Side chains for a minibinder against a Bacillaceae acylphosphatase

A loop phenylalanine, next to a proline, was the landmark of this site on a Bacillaceae acylphosphatase. Nearby lay a glycine-rich loop and a helix bearing two tyrosines. The structures and binding effects here, however plausible, were all computed rather than measured.

Target: MKRLHVIVHGRVQGVGFRYYAQHEALKWDLTGWVKNNEDGTVELEAQGHEERIHLFIDKIRQGSPFSKVTHLDIQSIDPIPNEKTFRIIY

Starting binder: MEELIKRLKKLLKYYEKNGYFSDKQNYEFAEAYMKLKKIKIKSKEAKKIIKKAKKLYKKIIKKLQ

In silico complex, binder last:
């Protein structure tokens, strides 16, 4: 069980990115959350099996159709027990 | 296939009237368009809607640049 904290840079707000991230996270059975930051970045935490997190990160780096991801700041953090969902924080 | 056509028709009509999509609608439009394009055997109506959706997709991309 692994958990990542990620800051997504680029043209990533207002283009459907959080919904894309949620869809991809659920596809790989990941839990966590995603939100828009006031500075224009997207912030997320994703938790699950290491292989599936890597597949998810590949999709985040690729970005949604209307987005342009320029880079990711990725940090490993401690897992959270009993997390069941991947939610969008508004 | 018919559900994707219905979704795209609704989204195209919305954009024609309003001139923009919400964050969620941007996701829904892109998803439905990409899924419909991937279907191997397309009805006449699907081909027509894909052509309209392609025009809008390019317009949105250009607007974001």
């Amino acid at each position: 069980m692994k958990r990542l904290h990620v800051i997504v840079h680029g043209r990533v707000q207002g283009v459907g990115f959080r919904y894309y991230a949620q869809h991809e996270a659920l596809k790989w059975d990941l839990t966590g959350w995603v939100k828009n930051n006031e500075d224009g970045t997207v912030e997320l935490e994703a938790q699950g099996h290491e292989e599936r997190i890597h597949l998810f990160i590949d999709k985040i780096r690729q970005g949604s159709p209307f987005s342009k991801v320029t880079h990711l700041d990725i940090q490993s953090i401690d897992p959270i027990p009993n997390e069941k969902t991947f939610r969008i924080i508004y | 296939m018919e559900e994707l056509i219905k979704r795209l028709k609704k989204l195209l009509k919305y954009y024609e009237k309003n001139g923009y999509f919400s964050d969620k609608q941007n996701y829904e439009f892109a998803e439905a368009y990409m899924k419909l394009k991937k279907i191997k055997i397309k009805s006449k109506e699907a081909k027509k809607i894909i052509k309209k959706a392609k025009k809008l997709y390019k317009k949105i991309i250009k607007k974001l640049q």

The 65-residue binder gathered its second and third helices around that phenylalanine, the target's Phe66. Each step changed binder residues in the working design, the best so far, and was compared with it.

1. Glutamate went in place of Asp23, leucine in place of Tyr27 and glutamine in place of Leu64. Asp23 had hydrogen-bonded to the target's Val15 and Gly16 backbone and paired with its Arg18. Tyr27 had lain against target Gly16, Tyr19, Tyr20 and His23, and Leu64 against Arg11, Val15 and Phe66. The predicted verdict was a large loss. No reliable complex emerged, and with three anchors disturbed, none could be singled out.

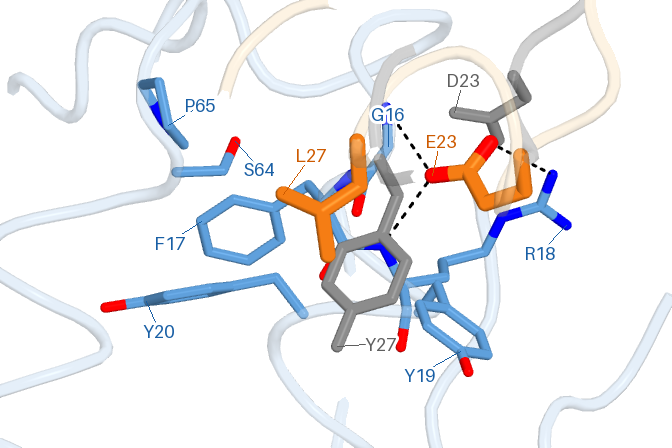
Glutamate for Asp23 and leucine for Tyr27 near target Arg18, Tyr19 and Tyr20, with old side chains gray, new ones orange and target residues blue. Only one of the repeated predictions is pictured each time, with dashes for its possible hydrogen bonds; the description keeps to bonds found in a majority of the models.

2. Lysine went in place of Glu3, off the interface, and methionine in place of Asn26, which had touched target Val15 and Phe66 and hydrogen-bonded to Gly14's backbone. This made a better predicted binder, and both changes were kept. Lys3 made no lasting contact. Met26 gave up the hydrogen bond but retained both hydrophobic neighbors, which probably suited it better than they had an amide.

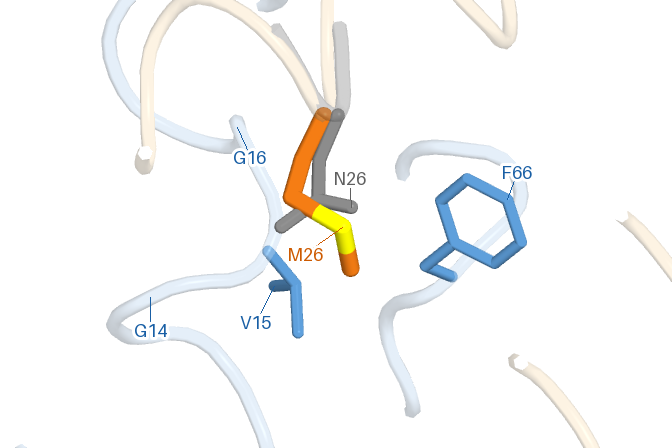
Methionine for Asn26 beside target Gly14, Val15 and Phe66.

3. Tryptophan went in place of Met26, methionine in place of Tyr27 and methionine in place of Ile61. Met26 and Ile61 had flanked target Phe66, while Tyr27 had covered the target helix. Modelled binding appeared badly compromised. The binder found no convincing placement, perhaps through crowding at 26 or loss of the ring at 27.

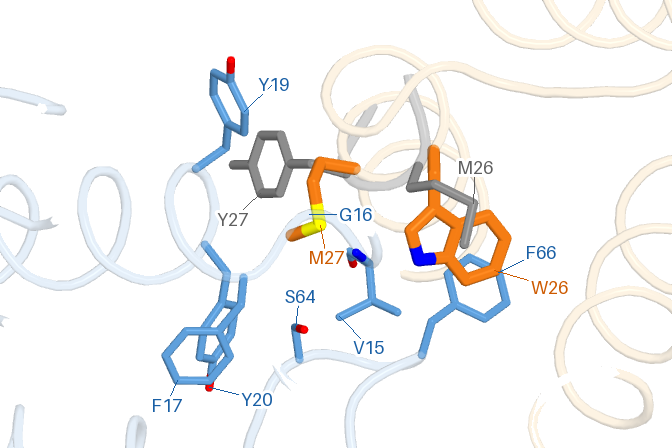
Tryptophan for Met26 and methionine for Tyr27, overlaid on the earlier pose near target Val15, Tyr19 and Phe66.

4. Arginine went in place of Tyr27, on the target helix, and leucine in place of Ile60, on target Phe66. With these in, the binder was expected to bind much worse. Its position became uncertain, plausibly because a flexible, charged chain substituted poorly for a ring among the target's tyrosines.

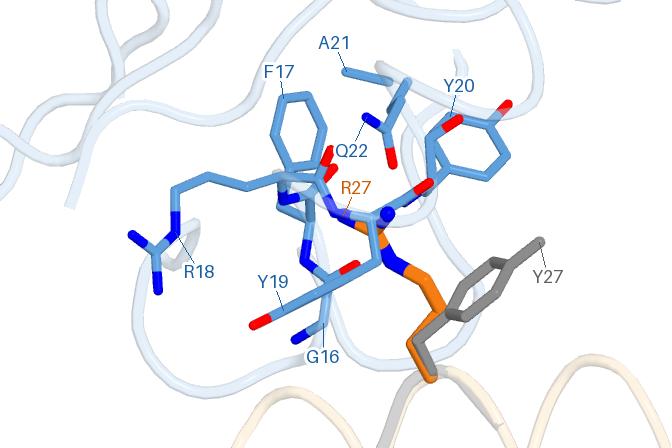
Arginine for Tyr27, overlaid on the earlier pose near target Arg18, Tyr19 and Tyr20.

5. Tyrosine went in place of Lys24, which had rested on target Tyr19, and aspartate in place of Met26, between target Val15 and Phe66. The computed verdict was a heavy loss. Tyr24 still met Tyr19, but Asp26 no longer reached Val15. A short, charged group in that hydrophobic spot was the likely cost.

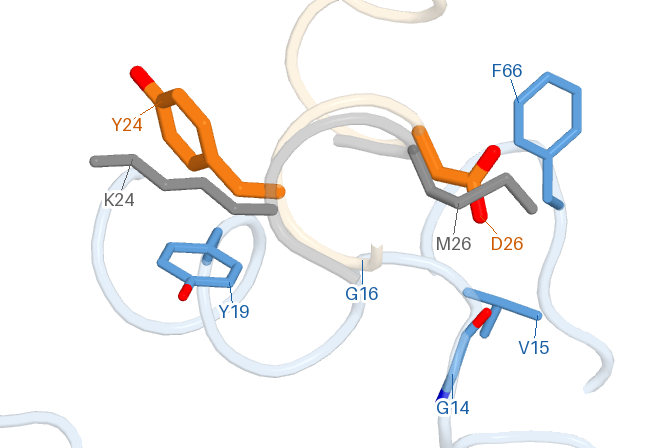
Tyrosine for Lys24 and aspartate for Met26, with target Val15, Tyr19 and Phe66.

6. Tyrosine again went in place of Lys24, on target Tyr19, now with methionine in place of Glu31, which had grazed target His23. The pair gave a better predicted binder and joined the working design. Tyr24 lay against Tyr19, while Met31 had no stable contact. Ring-on-ring packing may have helped, and the result pointed to Asp26 as the previous step's problem.

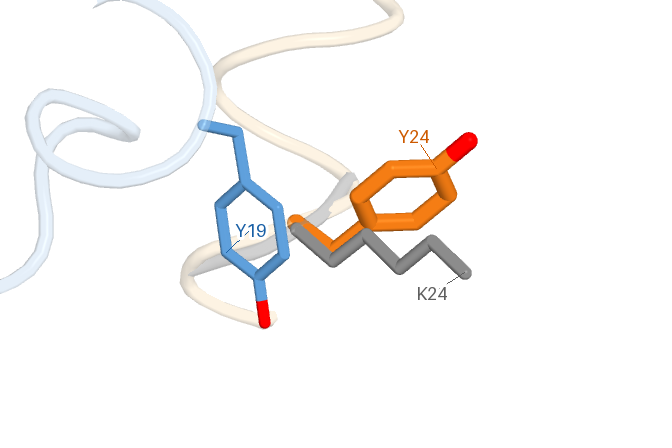
Tyrosine for Lys24 against target Tyr19.

7. Isoleucine went in place of Leu12, glycine in place of Ala30 and phenylalanine in place of Tyr57. Leu12 had been off the interface, Ala30 had touched target Pro65 and Phe66, and Tyr57 only Phe66. Predicted binding improved, and all three were carried forward. Phe57 reached both Pro65 and Phe66, Gly30 only brushed them, and Leu64 lost a backbone hydrogen bond to target Arg11. The trimmed side chains perhaps let the loop settle closer; Met31 now also met target Tyr20 and Pro65.

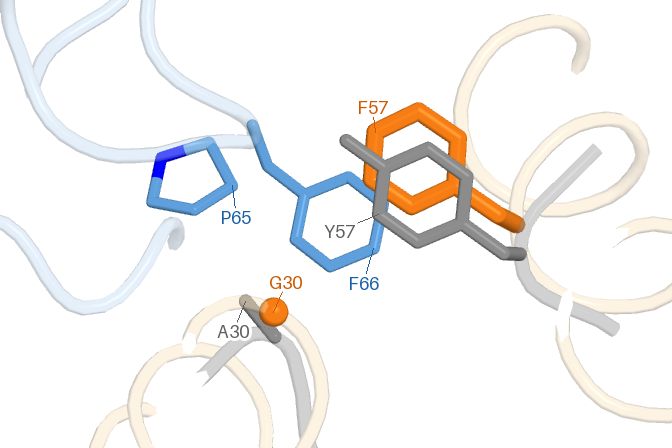
Glycine for Ala30 and phenylalanine for Tyr57 beside target Pro65 and Phe66.

8. Methionine went in place of both Phe29 and Leu64, which had bordered target Phe66, and phenylalanine in place of Met31, on target Tyr20 and Pro65. The model suggested much poorer binding. Met29 held Phe66, but Phe31 moved to target His23, and Met64 traded Arg11 and Phe66 for Gly14. Binder Phe57 left Pro65 and Ile60 left Phe66, so the pocket around that loop seemed to loosen.

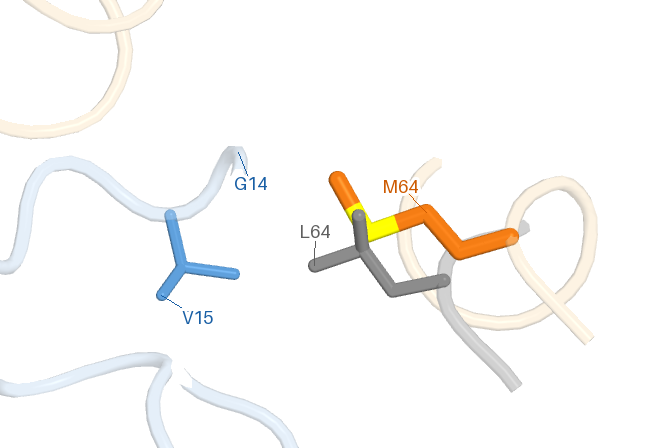
Methionine for Leu64 near target Gly14 and Val15, with the old binder overlaid on the new pose.

9. Phenylalanine went in place of Met26, on target Val15 and Phe66, and valine in place of Met31, on target Tyr20 and Pro65. The predicted verdict was a steep loss. Phe26 kept both partners, but Val31 scarcely reached Pro65, and binder Leu64 came off Val15. Valine was probably too short, and the rigid ring may have displaced Leu64.

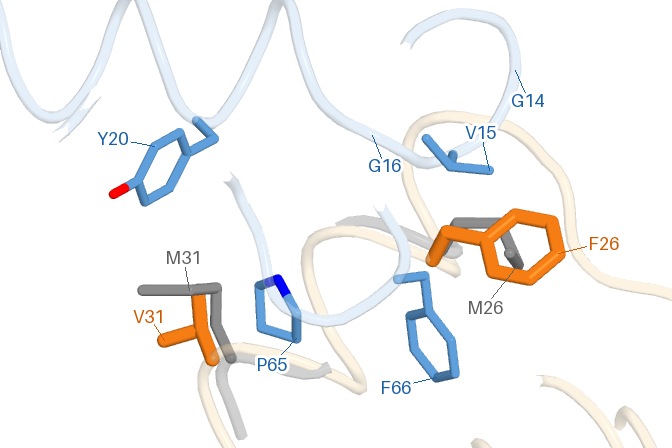
Phenylalanine for Met26 and valine for Met31 among target Val15, Tyr20, Pro65 and Phe66.

10. Phenylalanine went in place of Tyr24 and glutamate in place of Tyr27; both tyrosines had leaned on target Tyr19. This was a far worse binder by prediction. Phe24 preserved its contact, while Glu27 stayed on target Gly16, Tyr19 and Tyr20 but missed His23. A carboxylate on that aromatic surface seemed the likelier culprit.

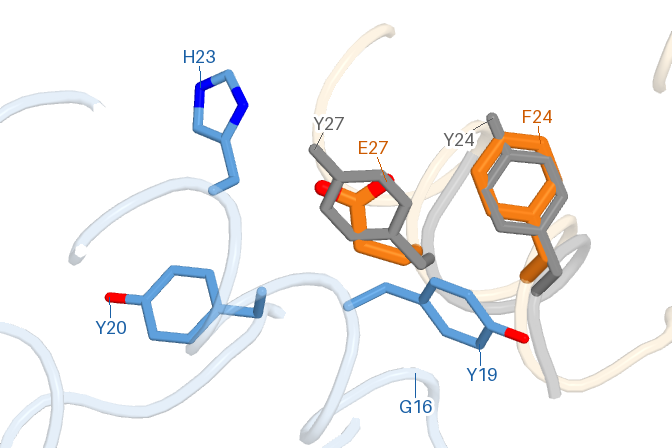
Phenylalanine for Tyr24 and glutamate for Tyr27 by target Tyr19, Tyr20 and His23.

11. Lysine went in place of Gly30, which had skimmed target Pro65 and Phe66, and glutamate in place of Leu64, on target Arg11, Val15 and Phe66. Computed binding fell sharply. No dependable arrangement was found. Lysine probably lacked room, and both changes brought charge to a hydrophobic patch.

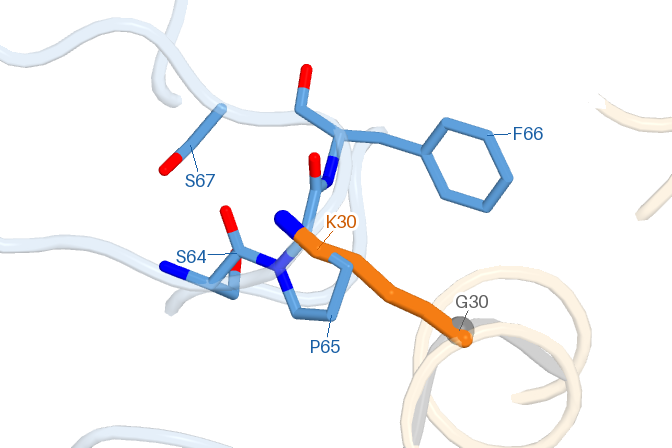
Lysine for Gly30, overlaid on the earlier pose by target Pro65 and Phe66.

12. Asparagine returned in place of Met26 and tyrosine in place of Phe57, both neighbors of target Phe66. The binder was then expected to bind far less well. Yet packing partners were retained, and Asn26 and Tyr57 hydrogen-bonded to the backbone of target Gly14 and Pro65, respectively. Those bonds may not have repaid the cost of stripping water from polar groups.

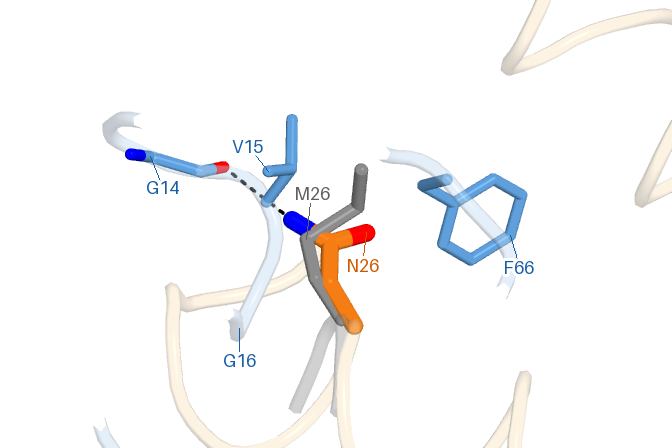
Asparagine for Met26 near target Gly14, Val15 and Phe66.

13. The same asparagine and tyrosine went in place of Met26 and Phe57, around target Phe66, with glutamine in place of Glu28, which had no steady partner. The predicted verdict was a plain loss. Both hydrogen bonds reappeared and Gln28 stayed clear of the target, so contacts did not explain the milder drop.

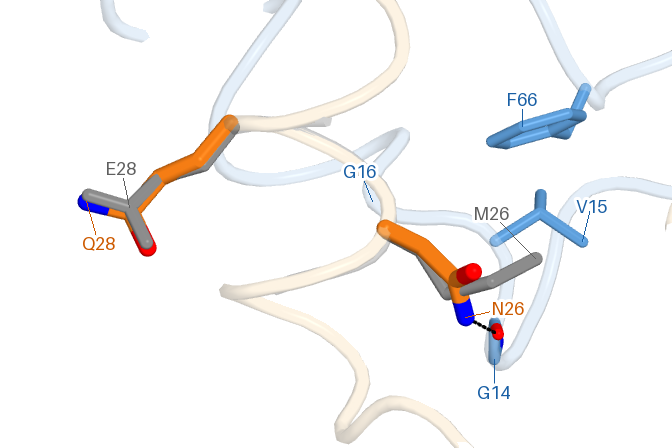
Asparagine for Met26 and glutamine for Glu28, with target Gly14, Val15 and Phe66.

14. Methionine went in place of Tyr24, on target Tyr19; phenylalanine in place of Met26, on Val15 and Phe66; and valine in place of Met31, on Tyr20 and Pro65. The trio made a much worse modelled binder. Met24 and Phe26 kept their partners, but Val31 again fell short. Binder Tyr33 gained target Phe66, while Asp23 lost both backbone hydrogen bonds, probably a costly exchange.

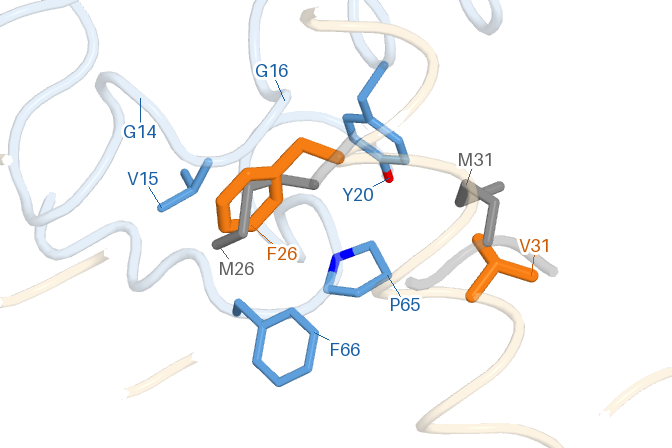
Phenylalanine for Met26 and valine for Met31 near target Val15, Gly16, Tyr20 and Phe66.

15. Lysine went in place of the binder's Tyr20 and aspartate in place of its Ser22, both noncontacting loop residues, with lysine in place of Ile61, on target Phe66. Predicted binding appeared about the same, and the working design stood. The loop residues remained uninvolved, and Lys61 still touched Phe66, presumably through its hydrocarbon stem.

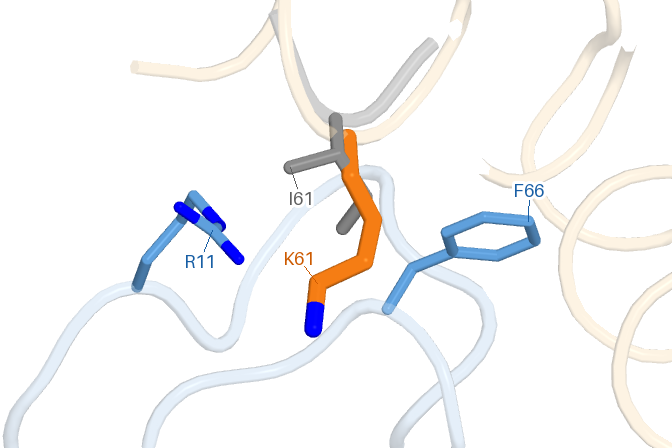
Lysine for Ile61 beside target Arg11 and Phe66.

16. Proline went in place of the noncontacting Glu28, glutamate in place of Met31 and leucine in place of Phe57; the latter two had shared target Pro65. Binding was expected to be much weaker. The complex could not be placed with confidence. Proline may have distorted the second helix, while the other changes thinned the hydrophobic cover.

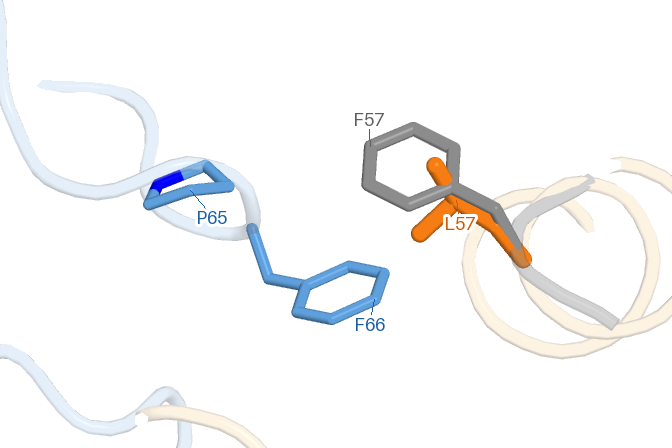
Leucine for Phe57, overlaid on the earlier pose by target Pro65 and Phe66.

17. Glutamine went in place of Met31, on target Tyr20 and Pro65, with proline in place of Ile60 and valine in place of Ile61, both on target Phe66. The computed verdict was a severe loss. The binder shifted, Pro60 and Val61 lost the target, and Gln31 only grazed target Tyr20 and His23. Proline plausibly disrupted the third helix.

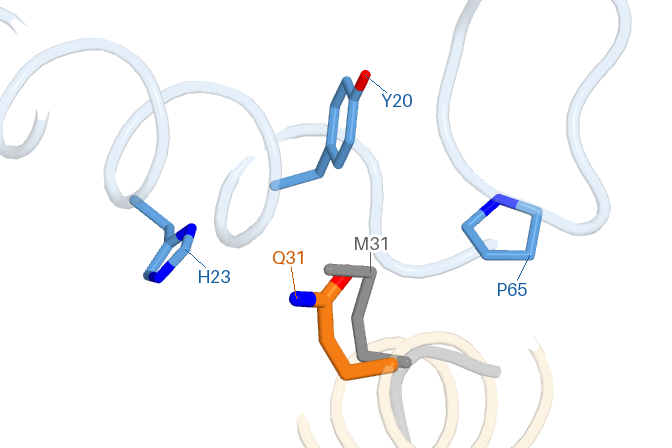
Glutamine for Met31 near target Tyr20, His23 and Pro65.

18. Glycine went in place of Asp23, aspartate in place of Tyr27 and glutamine in place of Met34. These had held the target's glycine-rich loop, helix and Pro65, respectively. The result was a far worse predicted binder. No trustworthy pose remained, probably because the polar anchor and a broad packing surface disappeared together.

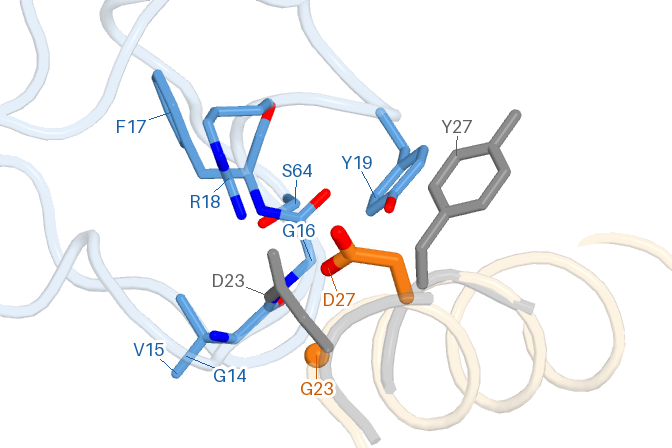
Glycine for Asp23 and aspartate for Tyr27, overlaid on the earlier pose near target Gly16, Arg18 and Tyr19.

The best design came from step 7 and included the changes from steps 2 and 6. It was predicted to bind far better than the start, with a confidently modelled interface.

Final binder: MEKLIKRLKKLIKYYEKNGYFSDYQMYEFGMAYMKLKKIKIKSKEAKKIIKKAKKLFKKIIKKLQ

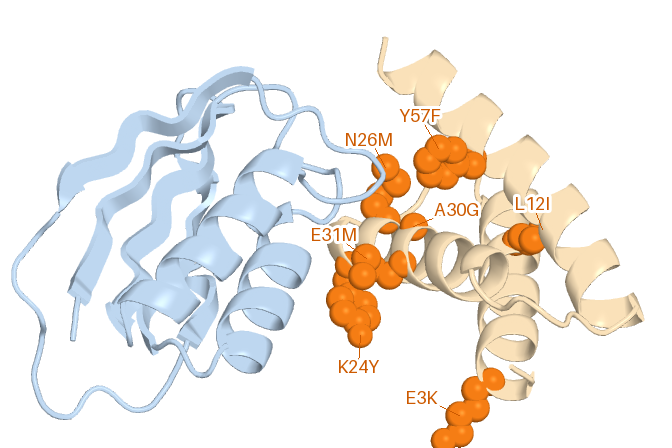
The final complex, with the target pale blue, the binder pale orange and side chains differing from the start as orange spheres.

The predictions favored a hydrophobic pocket for the target's Pro65 and Phe66, built from binder Met26, Phe29, Met31, Met34, Phe57, Ile60, Ile61 and Leu64, with a tiny residue at 30. Against the target helix they favored tyrosines at 24 and 27, and at the glycine-rich loop they favored keeping Asp23 for its backbone hydrogen bonds and salt bridge to target Arg18. Position 61 tolerated lysine.

They disfavored replacing Tyr27, polar or aromatic residues at 26, valine at 31, charge at 30 or 64, and proline within the contacting helices. Every step combined changes, so these preferences remained inferences, but close nonpolar packing around Phe66 generally fared better than extra hydrogen bonds there.